# Reading a minibinder interface through single substitutions

The target is a mobilization protein from Methylobacterium, or possibly one domain of it: MSPDDKINGLTTLSARHGEMIARLSEAQSDVAAKQVALQMAVRFVAGILRGIDSDHYRHQLGGFLAMLEDALTRDDPDSDLARRVLDTVKATLEPEEDEDA

The starting design is a minibinder of 94 residues: SEAEEAELEGLHPVEKAILRAYFAQKREAARVQIRLIRGIKDFVAGIEPSEEAEALAEYFSEAIEYLEANPEHAMLVYEEVVLELLEFLIRQAQ

Structure prediction before any mutation:
């Protein structure tokens, strides 16, 4: 195989890799958009529920987070992905330190 | 899976390796989502016993089984689970 044939083969492969990366990136962006929309919907409903009874919300949230932590970490306590999921749930549902006026 | 292997046919070995890594990542994400849904199910089952809570926990068990068989549908399953949970919580607040 000549050097020119090898260069052409590598160029074609590189172009196909670029196309594959673009397809995977677009699929990831679609997932991210859906995730943001869902997180905003959850925060909206959670805010309404918290406004109805803040003490009950805090109590139920504590139980919920404990159940999720156990479920997410029981079989694989070192999972980085599971930890990030748990942190995201906490960030979505826990009140911010600065109370809104 | 058969669907994943079908997508690999005709691809260069490097392309196969990239897609296999992508599929493996999607399966791992689905496993974490299954654990999350189990936590949600346990929470619902642990609140106040009711026909509604039991039906919802059973529905979440079905969602877990579906997701185990169809990890590529993880986002759709997760959306359904969260929406059902929100509807249940709204009803409990009334």
């Amino acid at each position: 195989m000549s050097p020119d044939d090898k260069i052409n083969g590598l160029t074609t492969l590189s172009a196909r890799h670029g196309e594959m990366i673009a397809r995977l990136s677009e699929a990831q962006s679609d997932v991210a958009a859906k995730q943001v929309a869902l997180q905003m919907a959850v925060r909206f409903v959670a805010g309404i529920l918290r406004g109805i009874d803040s003490d009950h919300y805090r109590h139920q949230l504590g139980g919920f987070l404990a159940m999720l932590e156990d479920a997410l970490t029981r079989d694989d306590p070192d999972s980085d992905l599971a930890r990030r999921v748990l942190d995201t749930v906490k960030a979505t549902l826990e009140p911010e330190e600065d109370e809104d006026a | 899976s058969e669907a994943e292997e079908a997508e690999l046919e005709g691809l260069h070995p490097v392309e196969k390796a990239i897609l296999r890594a992508y599929f493996a990542q999607k399966r791992e994400a689905a496993r974490v989502q299954i654990r999350l849904i189990r936590g949600i199910k346990d929470f619902v089952a642990g609140i106040e016993p009711s026909e509604e809570a039991e039906a919802l926990a059973e529905y979440f068990s079905e969602a877990i089984e579906y997701l185990e068989a169809n990890p590529e549908h993880a986002m759709l399953v997760y959306e359904e689970v969260v929406l059902e949970l929100l509807e249940f919580l709204i009803r409990q607040a009334q």

The site runs along the target's helices and is largely hydrophobic. The binder's second helix and the loop before it lie against target residues from Leu13 to Leu24, and that helix continues across a patch formed by Phe64, Met67, Leu68, Leu72, Leu81 and Val85. The binder's fourth helix follows the target from Lys34 to Val45.

All structures and binding effects described here come from computer prediction, and none has been measured in a laboratory. Each mutant is compared with its parent, the best design up to that point.

1. Changing binder phenylalanine 43 to valine, in the second helix, is predicted to be damaging. In the parent, the aromatic ring rests against target Gln60, Gly63, Phe64 and Met67, whereas the mutant cannot be placed on the target with confidence. Valine is probably too short to cover this patch, and its branched shape is also less suited to a helix.

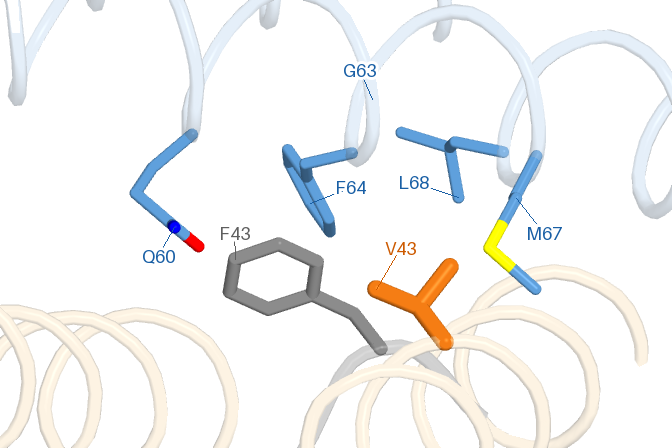
Binder phenylalanine 43 (gray) to valine (orange), with target Gln60, Gly63, Phe64, Met67 and Leu68 in blue. In every panel, a dashed line is a polar contact in that particular model; the text counts only contacts that most of the models share.

2. Taking the same phenylalanine 43 to glycine is expected to give a weaker binder. No side chain remains to meet target Phe64 and its neighbors, and no reliable complex emerges. Glycine can loosen a helix, but the simplest explanation covering both mutants is the loss of the ring's broad hydrophobic surface.

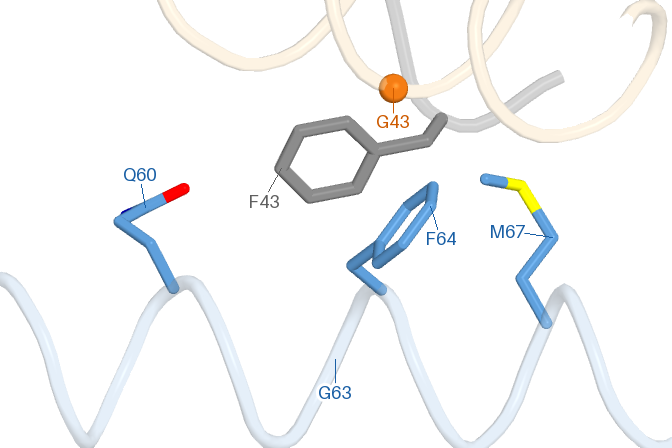
Phenylalanine 43 to glycine, beside target Gln60, Gly63, Phe64 and Met67.

3. Histidine 12 to tryptophan, in the loop before the binder's second helix, is predicted to be tolerated, with no real change. Either ring leans on target Leu13. The larger one finds no additional partner, which may be why the extra surface brings nothing. The starting design remains the parent.

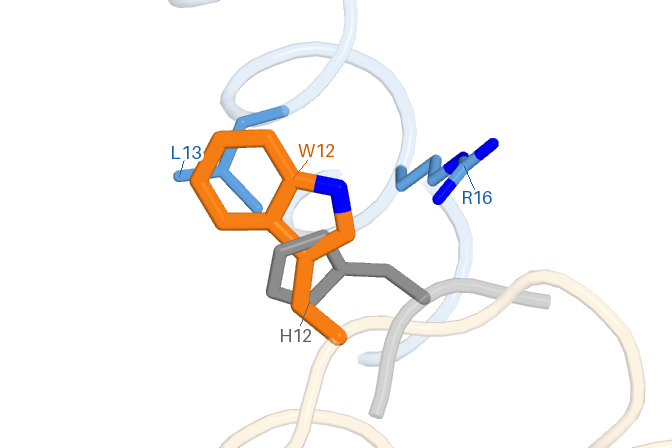
Histidine 12 to tryptophan, near target Leu13 and Arg16.

4. With leucine 36 changed to phenylalanine in the second helix, the mutant is expected to be a weaker binder. The leucine fits against target Leu68 and Leu72, and with phenylalanine the binding arrangement becomes uncertain. Both side chains are hydrophobic, so the likely problem is fitting a larger, rigid ring among the target's leucines.

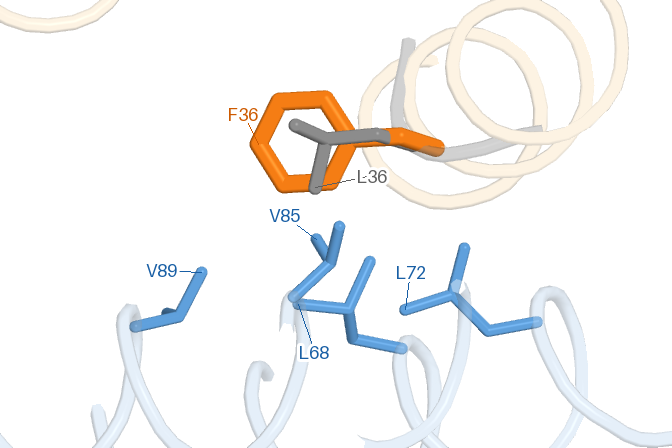
Leucine 36 to phenylalanine, among target Leu68, Leu72, Val85 and Val89.

5. In the fourth helix, methionine 75 to glutamine is predicted to be advantageous. Methionine lies against target Lys34 and Gln35, while glutamine only grazes Gln35. Elsewhere, binder Glu28 gains contact with target Leu81, and binder Leu19 and Val32 lose touch with target Met20 and Ala82, respectively. These contacts do not clearly explain the gain, though a polar amide may suit the polar surroundings better than methionine does. This mutant becomes the parent.

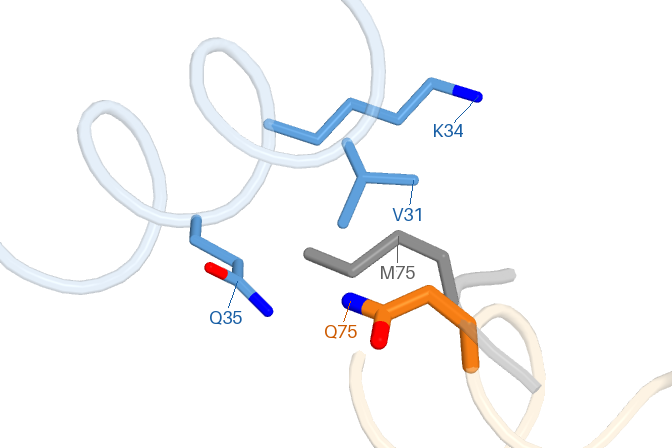
Methionine 75 to glutamine, alongside target Val31, Lys34 and Gln35.

6. A much weaker binder is expected from valine 32 to phenylalanine, in the second helix. The compact valine nestles against target Leu81 and Val85, but the mutant has no dependable placement. There is probably too little room here for an aromatic ring.

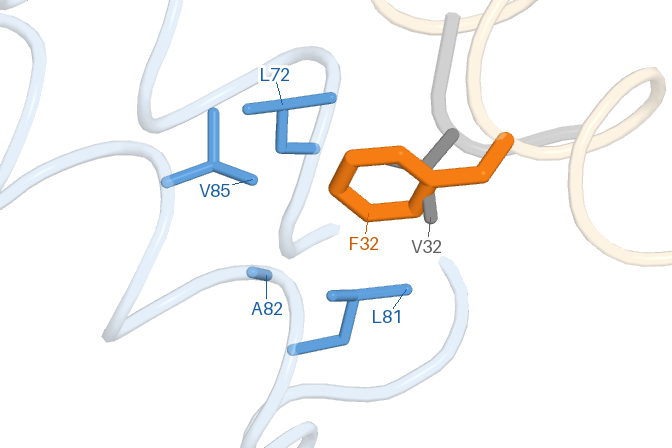
Valine 32 to phenylalanine, with target Leu72, Leu81, Ala82 and Val85.

7. Lysine 26 to glutamate, a charge reversal in the second helix, is predicted to be damaging. Neither side chain makes lasting contact with the target. At a distance, binder Val14 loses target His17 and binder Leu36 loses target Val85, while binder Val32 regains target Ala82. The effect appears indirect, perhaps arising from the charge balance of an already acidic binder, but the contacts leave the cause open.

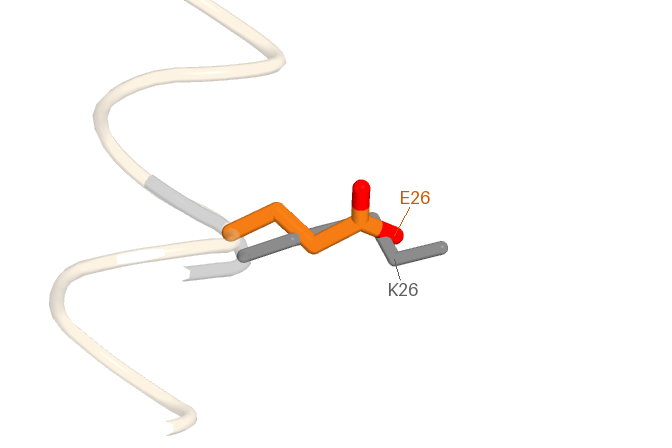
Lysine 26 to glutamate, with no target residue near enough to be drawn.

8. Phenylalanine 43 to valine, now made in the parent carrying Gln75, is predicted to be severely damaging. Here the ring covers target Gly63, Phe64 and Met67, and without it the complex is again uncertain. The improvement at position 75 does not seem to make this aromatic contact dispensable.

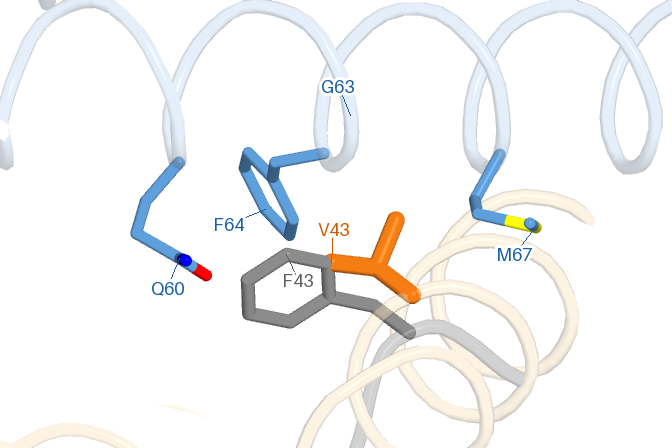
Phenylalanine 43 to valine, overlaid on the parent's pose, with target Gln60, Gly63, Phe64 and Met67.

9. Changing isoleucine 40 to phenylalanine is expected to make a far weaker binder. The isoleucine sits one helical turn from binder Phe43 and shares its partner, target Phe64. Two aromatic rings can pair favorably, yet this mutant yields no trustworthy complex, suggesting that the space beside Phe64 is already well filled.

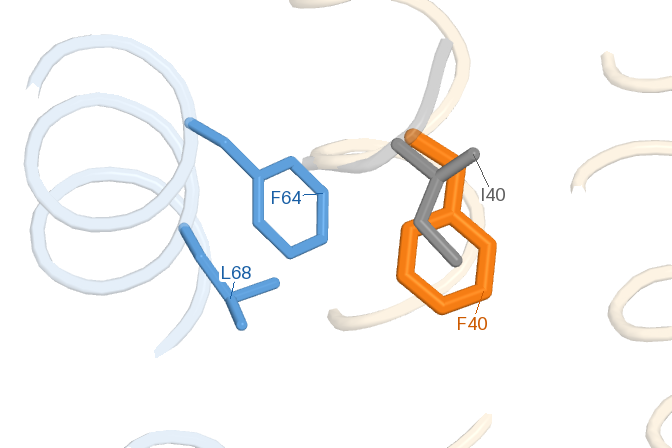
Isoleucine 40 to phenylalanine, facing target Phe64 and Leu68.

10. Isoleucine 47 to glutamine, in the loop after the second helix, is expected to produce a stronger binder. Isoleucine only brushes target Gln60, whereas glutamine forms a hydrogen bond with it. Binder Leu19 also recovers its contact with target Met20. Giving the target's amide a polar partner plausibly accounts for the gain, and Gln47 joins Gln75 in the new parent.

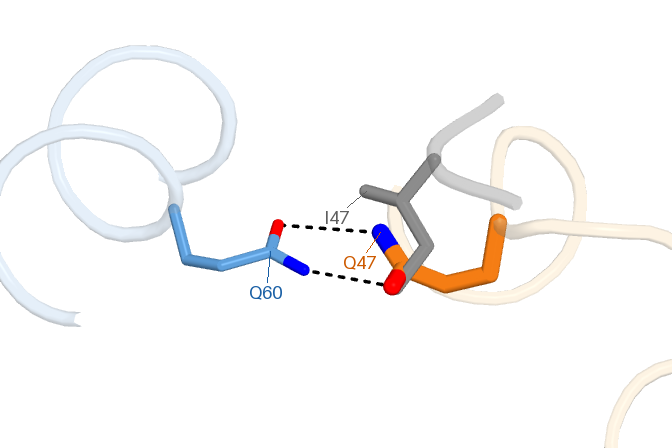
Isoleucine 47 to glutamine, next to target Gln60.

11. Back in the second helix, arginine 35 to valine is predicted to be highly damaging. The arginine lies against target Leu72, a reminder that a charged residue can also offer a long hydrocarbon stem. The mutant finds no convincing position on the target, possibly because valine lacks that reach and supports a helix less well.

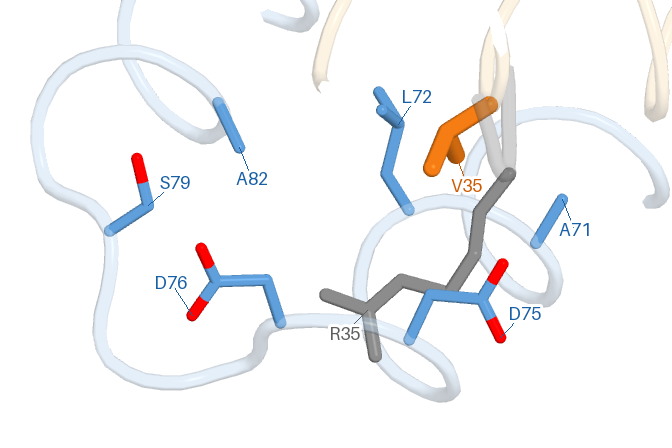
Arginine 35 to valine, near target Ala71, Leu72, Asp75 and Asp76.

12. The loop substitution histidine 12 to aspartate is predicted to be advantageous. Where histidine rests on target Leu13, aspartate instead sits against target His17 and hydrogen bonds to it. Binder Glu15 gives up its close packing with target Arg16. A small, negatively charged acceptor seems a good match for a stretch of target bearing histidine and arginine. Asp12 is carried forward with both glutamines.

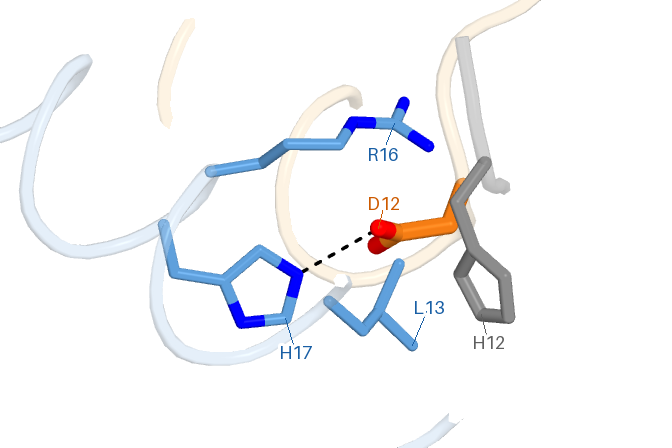
Histidine 12 to aspartate, with target Leu13, Arg16 and His17.

13. Glutamine 75 to glutamate is predicted to be tolerated, without benefit, so the parent keeps glutamine. The amide skims target Val31 and Gln35, while glutamate settles more closely against Val31. Their similar outcomes suggest that polarity matters more at this fourth-helix position than a particular charge or contact.

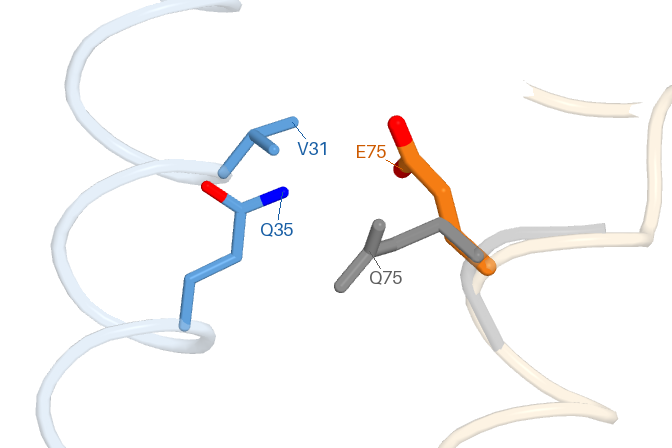
Glutamine 75 to glutamate, beside target Val31 and Gln35.

14. A far weaker binder is expected when glycine 39 changes to tryptophan in the second helix. The glycine makes only faint contact with target Met67, Leu68 and Ala71, which can look like a cavity waiting to be filled. With tryptophan, however, no reliable binding arrangement remains. The helices probably pass too close to admit such a large side chain.

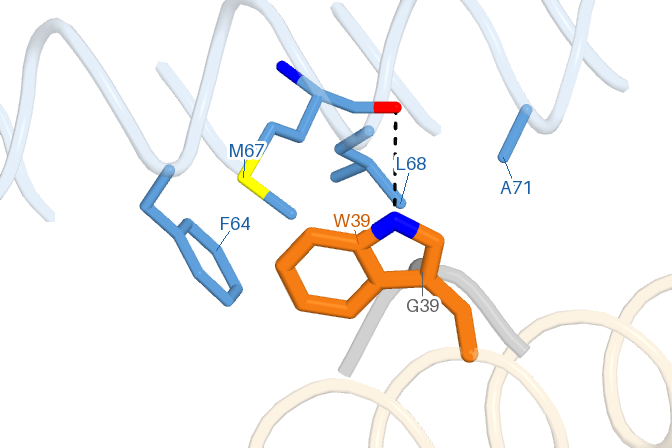
Glycine 39 to tryptophan, opposite target Phe64, Met67, Leu68 and Ala71.

15. Glycine 39 to methionine is predicted to be strongly damaging. The flexible side chain does reach target Phe64, Met67, Leu68 and Ala71, making fuller contact than glycine. Its neighbors lose out, though: binder Leu36 parts from target Leu68, binder Ile40 from target Phe64, and binder Phe43 from target Gly63. Methionine seems to act as a wedge, gaining its own contacts at the expense of the surrounding fit.

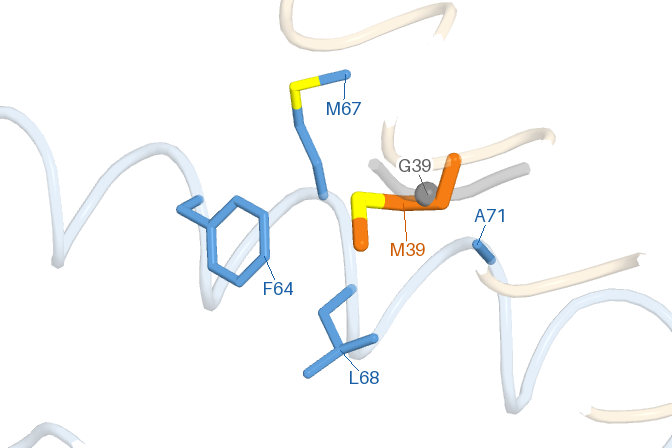
Glycine 39 to methionine, with target Phe64, Met67, Leu68 and Ala71.

16. Changing aspartate 12 to serine is expected to give a weaker binder. Serine keeps the hydrogen bond to target His17 but no longer lies snugly against it. The hydrogen bond alone therefore seems insufficient to explain aspartate's advantage, which may come from its negative charge or its closer fit.

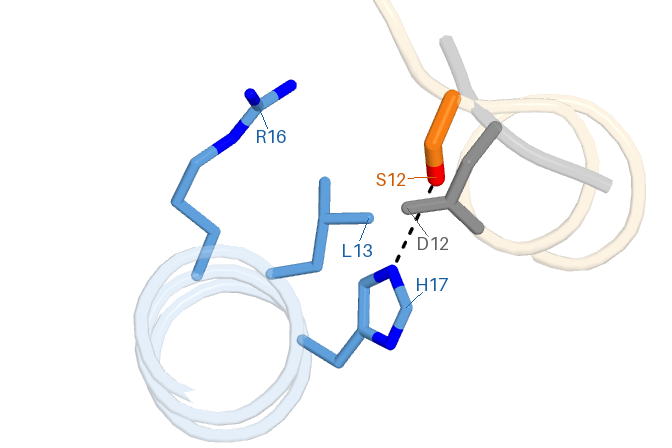
Aspartate 12 to serine, near target Leu13, Arg16 and His17.

17. Glycine 39 to leucine is predicted to be very damaging. Glycine's light touch on target Met67, Leu68 and Ala71 gives way to a complex that cannot be modelled with confidence. Leucine normally suits both helices and hydrophobic surfaces, so bulk is the likely fault it shares with tryptophan and methionine.

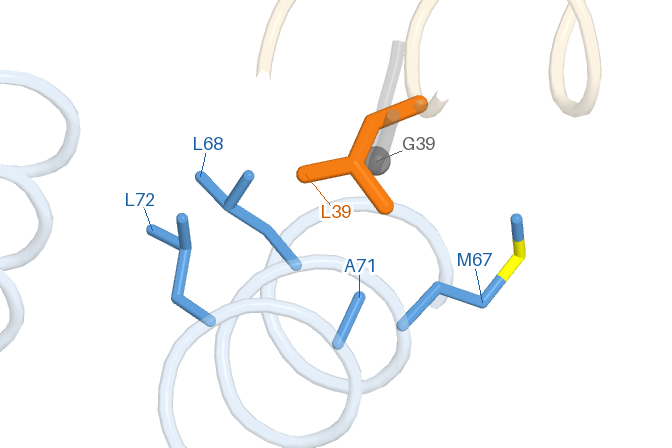
Glycine 39 to leucine, facing target Met67, Leu68, Ala71 and Leu72.

18. Early in the second helix, isoleucine 18 to leucine is predicted to be tolerated, leaving binding about the same. Both isomers rest on target Met20, whose flexible side chain may adapt to either branching pattern. The parent is unchanged.

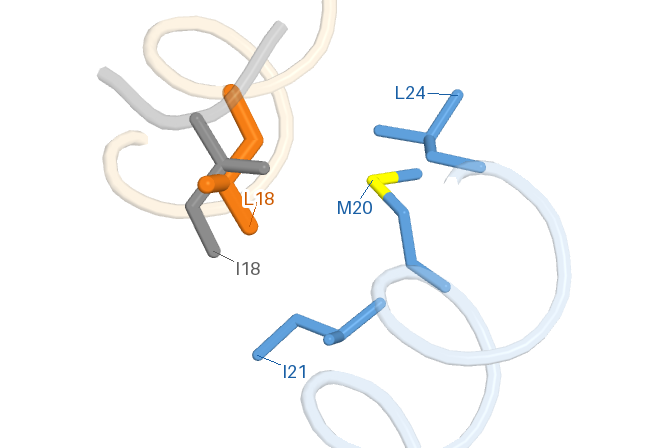
Isoleucine 18 to leucine, alongside target Met20, Ile21 and Leu24.

19. Isoleucine 18 to valine is expected to make neither a stronger nor a weaker binder, and isoleucine stays. The shorter side chain still reaches target Met20, so this position seems relaxed about aliphatic shape. Binder Asp12 loses its snug fit against target His17 at no evident cost, which hints that charge is the more important part of its advantage over serine.

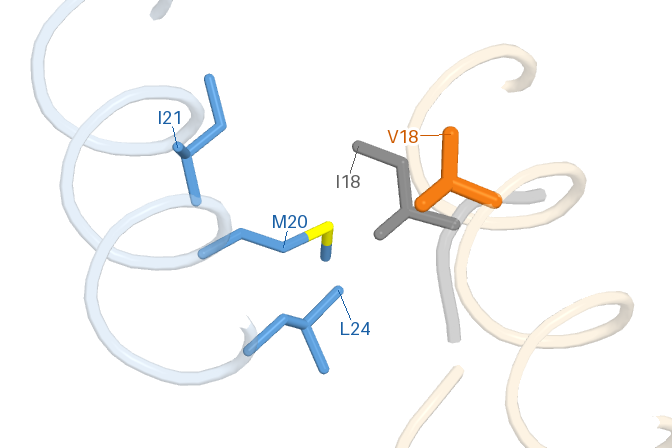
Isoleucine 18 to valine, with target Met20, Ile21 and Leu24.

The best design in the series combines histidine 12 to aspartate, isoleucine 47 to glutamine and methionine 75 to glutamine. Its interface is modelled with confidence, and it is expected to be a much stronger binder than the starting design.

Its sequence is: SEAEEAELEGLDPVEKAILRAYFAQKREAARVQIRLIRGIKDFVAGQEPSEEAEALAEYFSEAIEYLEANPEHAQLVYEEVVLELLEFLIRQAQ

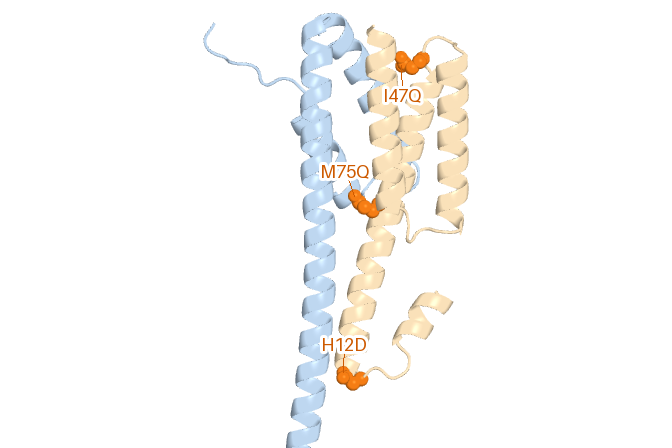
The whole final complex, with the target in pale blue, the binder in pale orange and the side chains that differ from the start as orange spheres.

Against this target, the predictions favor a closely fitted hydrophobic center, carried by the binder's second helix. They prefer an aromatic ring at position 43 over target Gly63, Phe64 and Met67, and aliphatic side chains at 32, 36 and 40 against target Leu81, Val85, Leu72, Leu68 and Phe64. They also favor the long arginine at 35 and glycine at 39, although only large alternatives to that glycine are examined.

Further hydrophobic contact comes from binder Ile18, Leu19 and Tyr22 on target Met20 and Leu24, with leucine or valine serving about as well at 18. In the fourth helix, binder Val82, Leu83, Leu85, Leu86, Leu89 and Ile90 cover target Leu38, Val42, Val45, Leu49 and Phe64, though no mutant probes them.

The predicted gains come from polar side chains around this center: aspartate at 12 for target His17, glutamine at 47 for target Gln60, and glutamine or glutamate at 75. The predictions argue against shrinking binder Phe43 or Arg35, putting phenylalanine at 32, 36 or 40, adding bulk at 39, and reversing the charge of Lys26.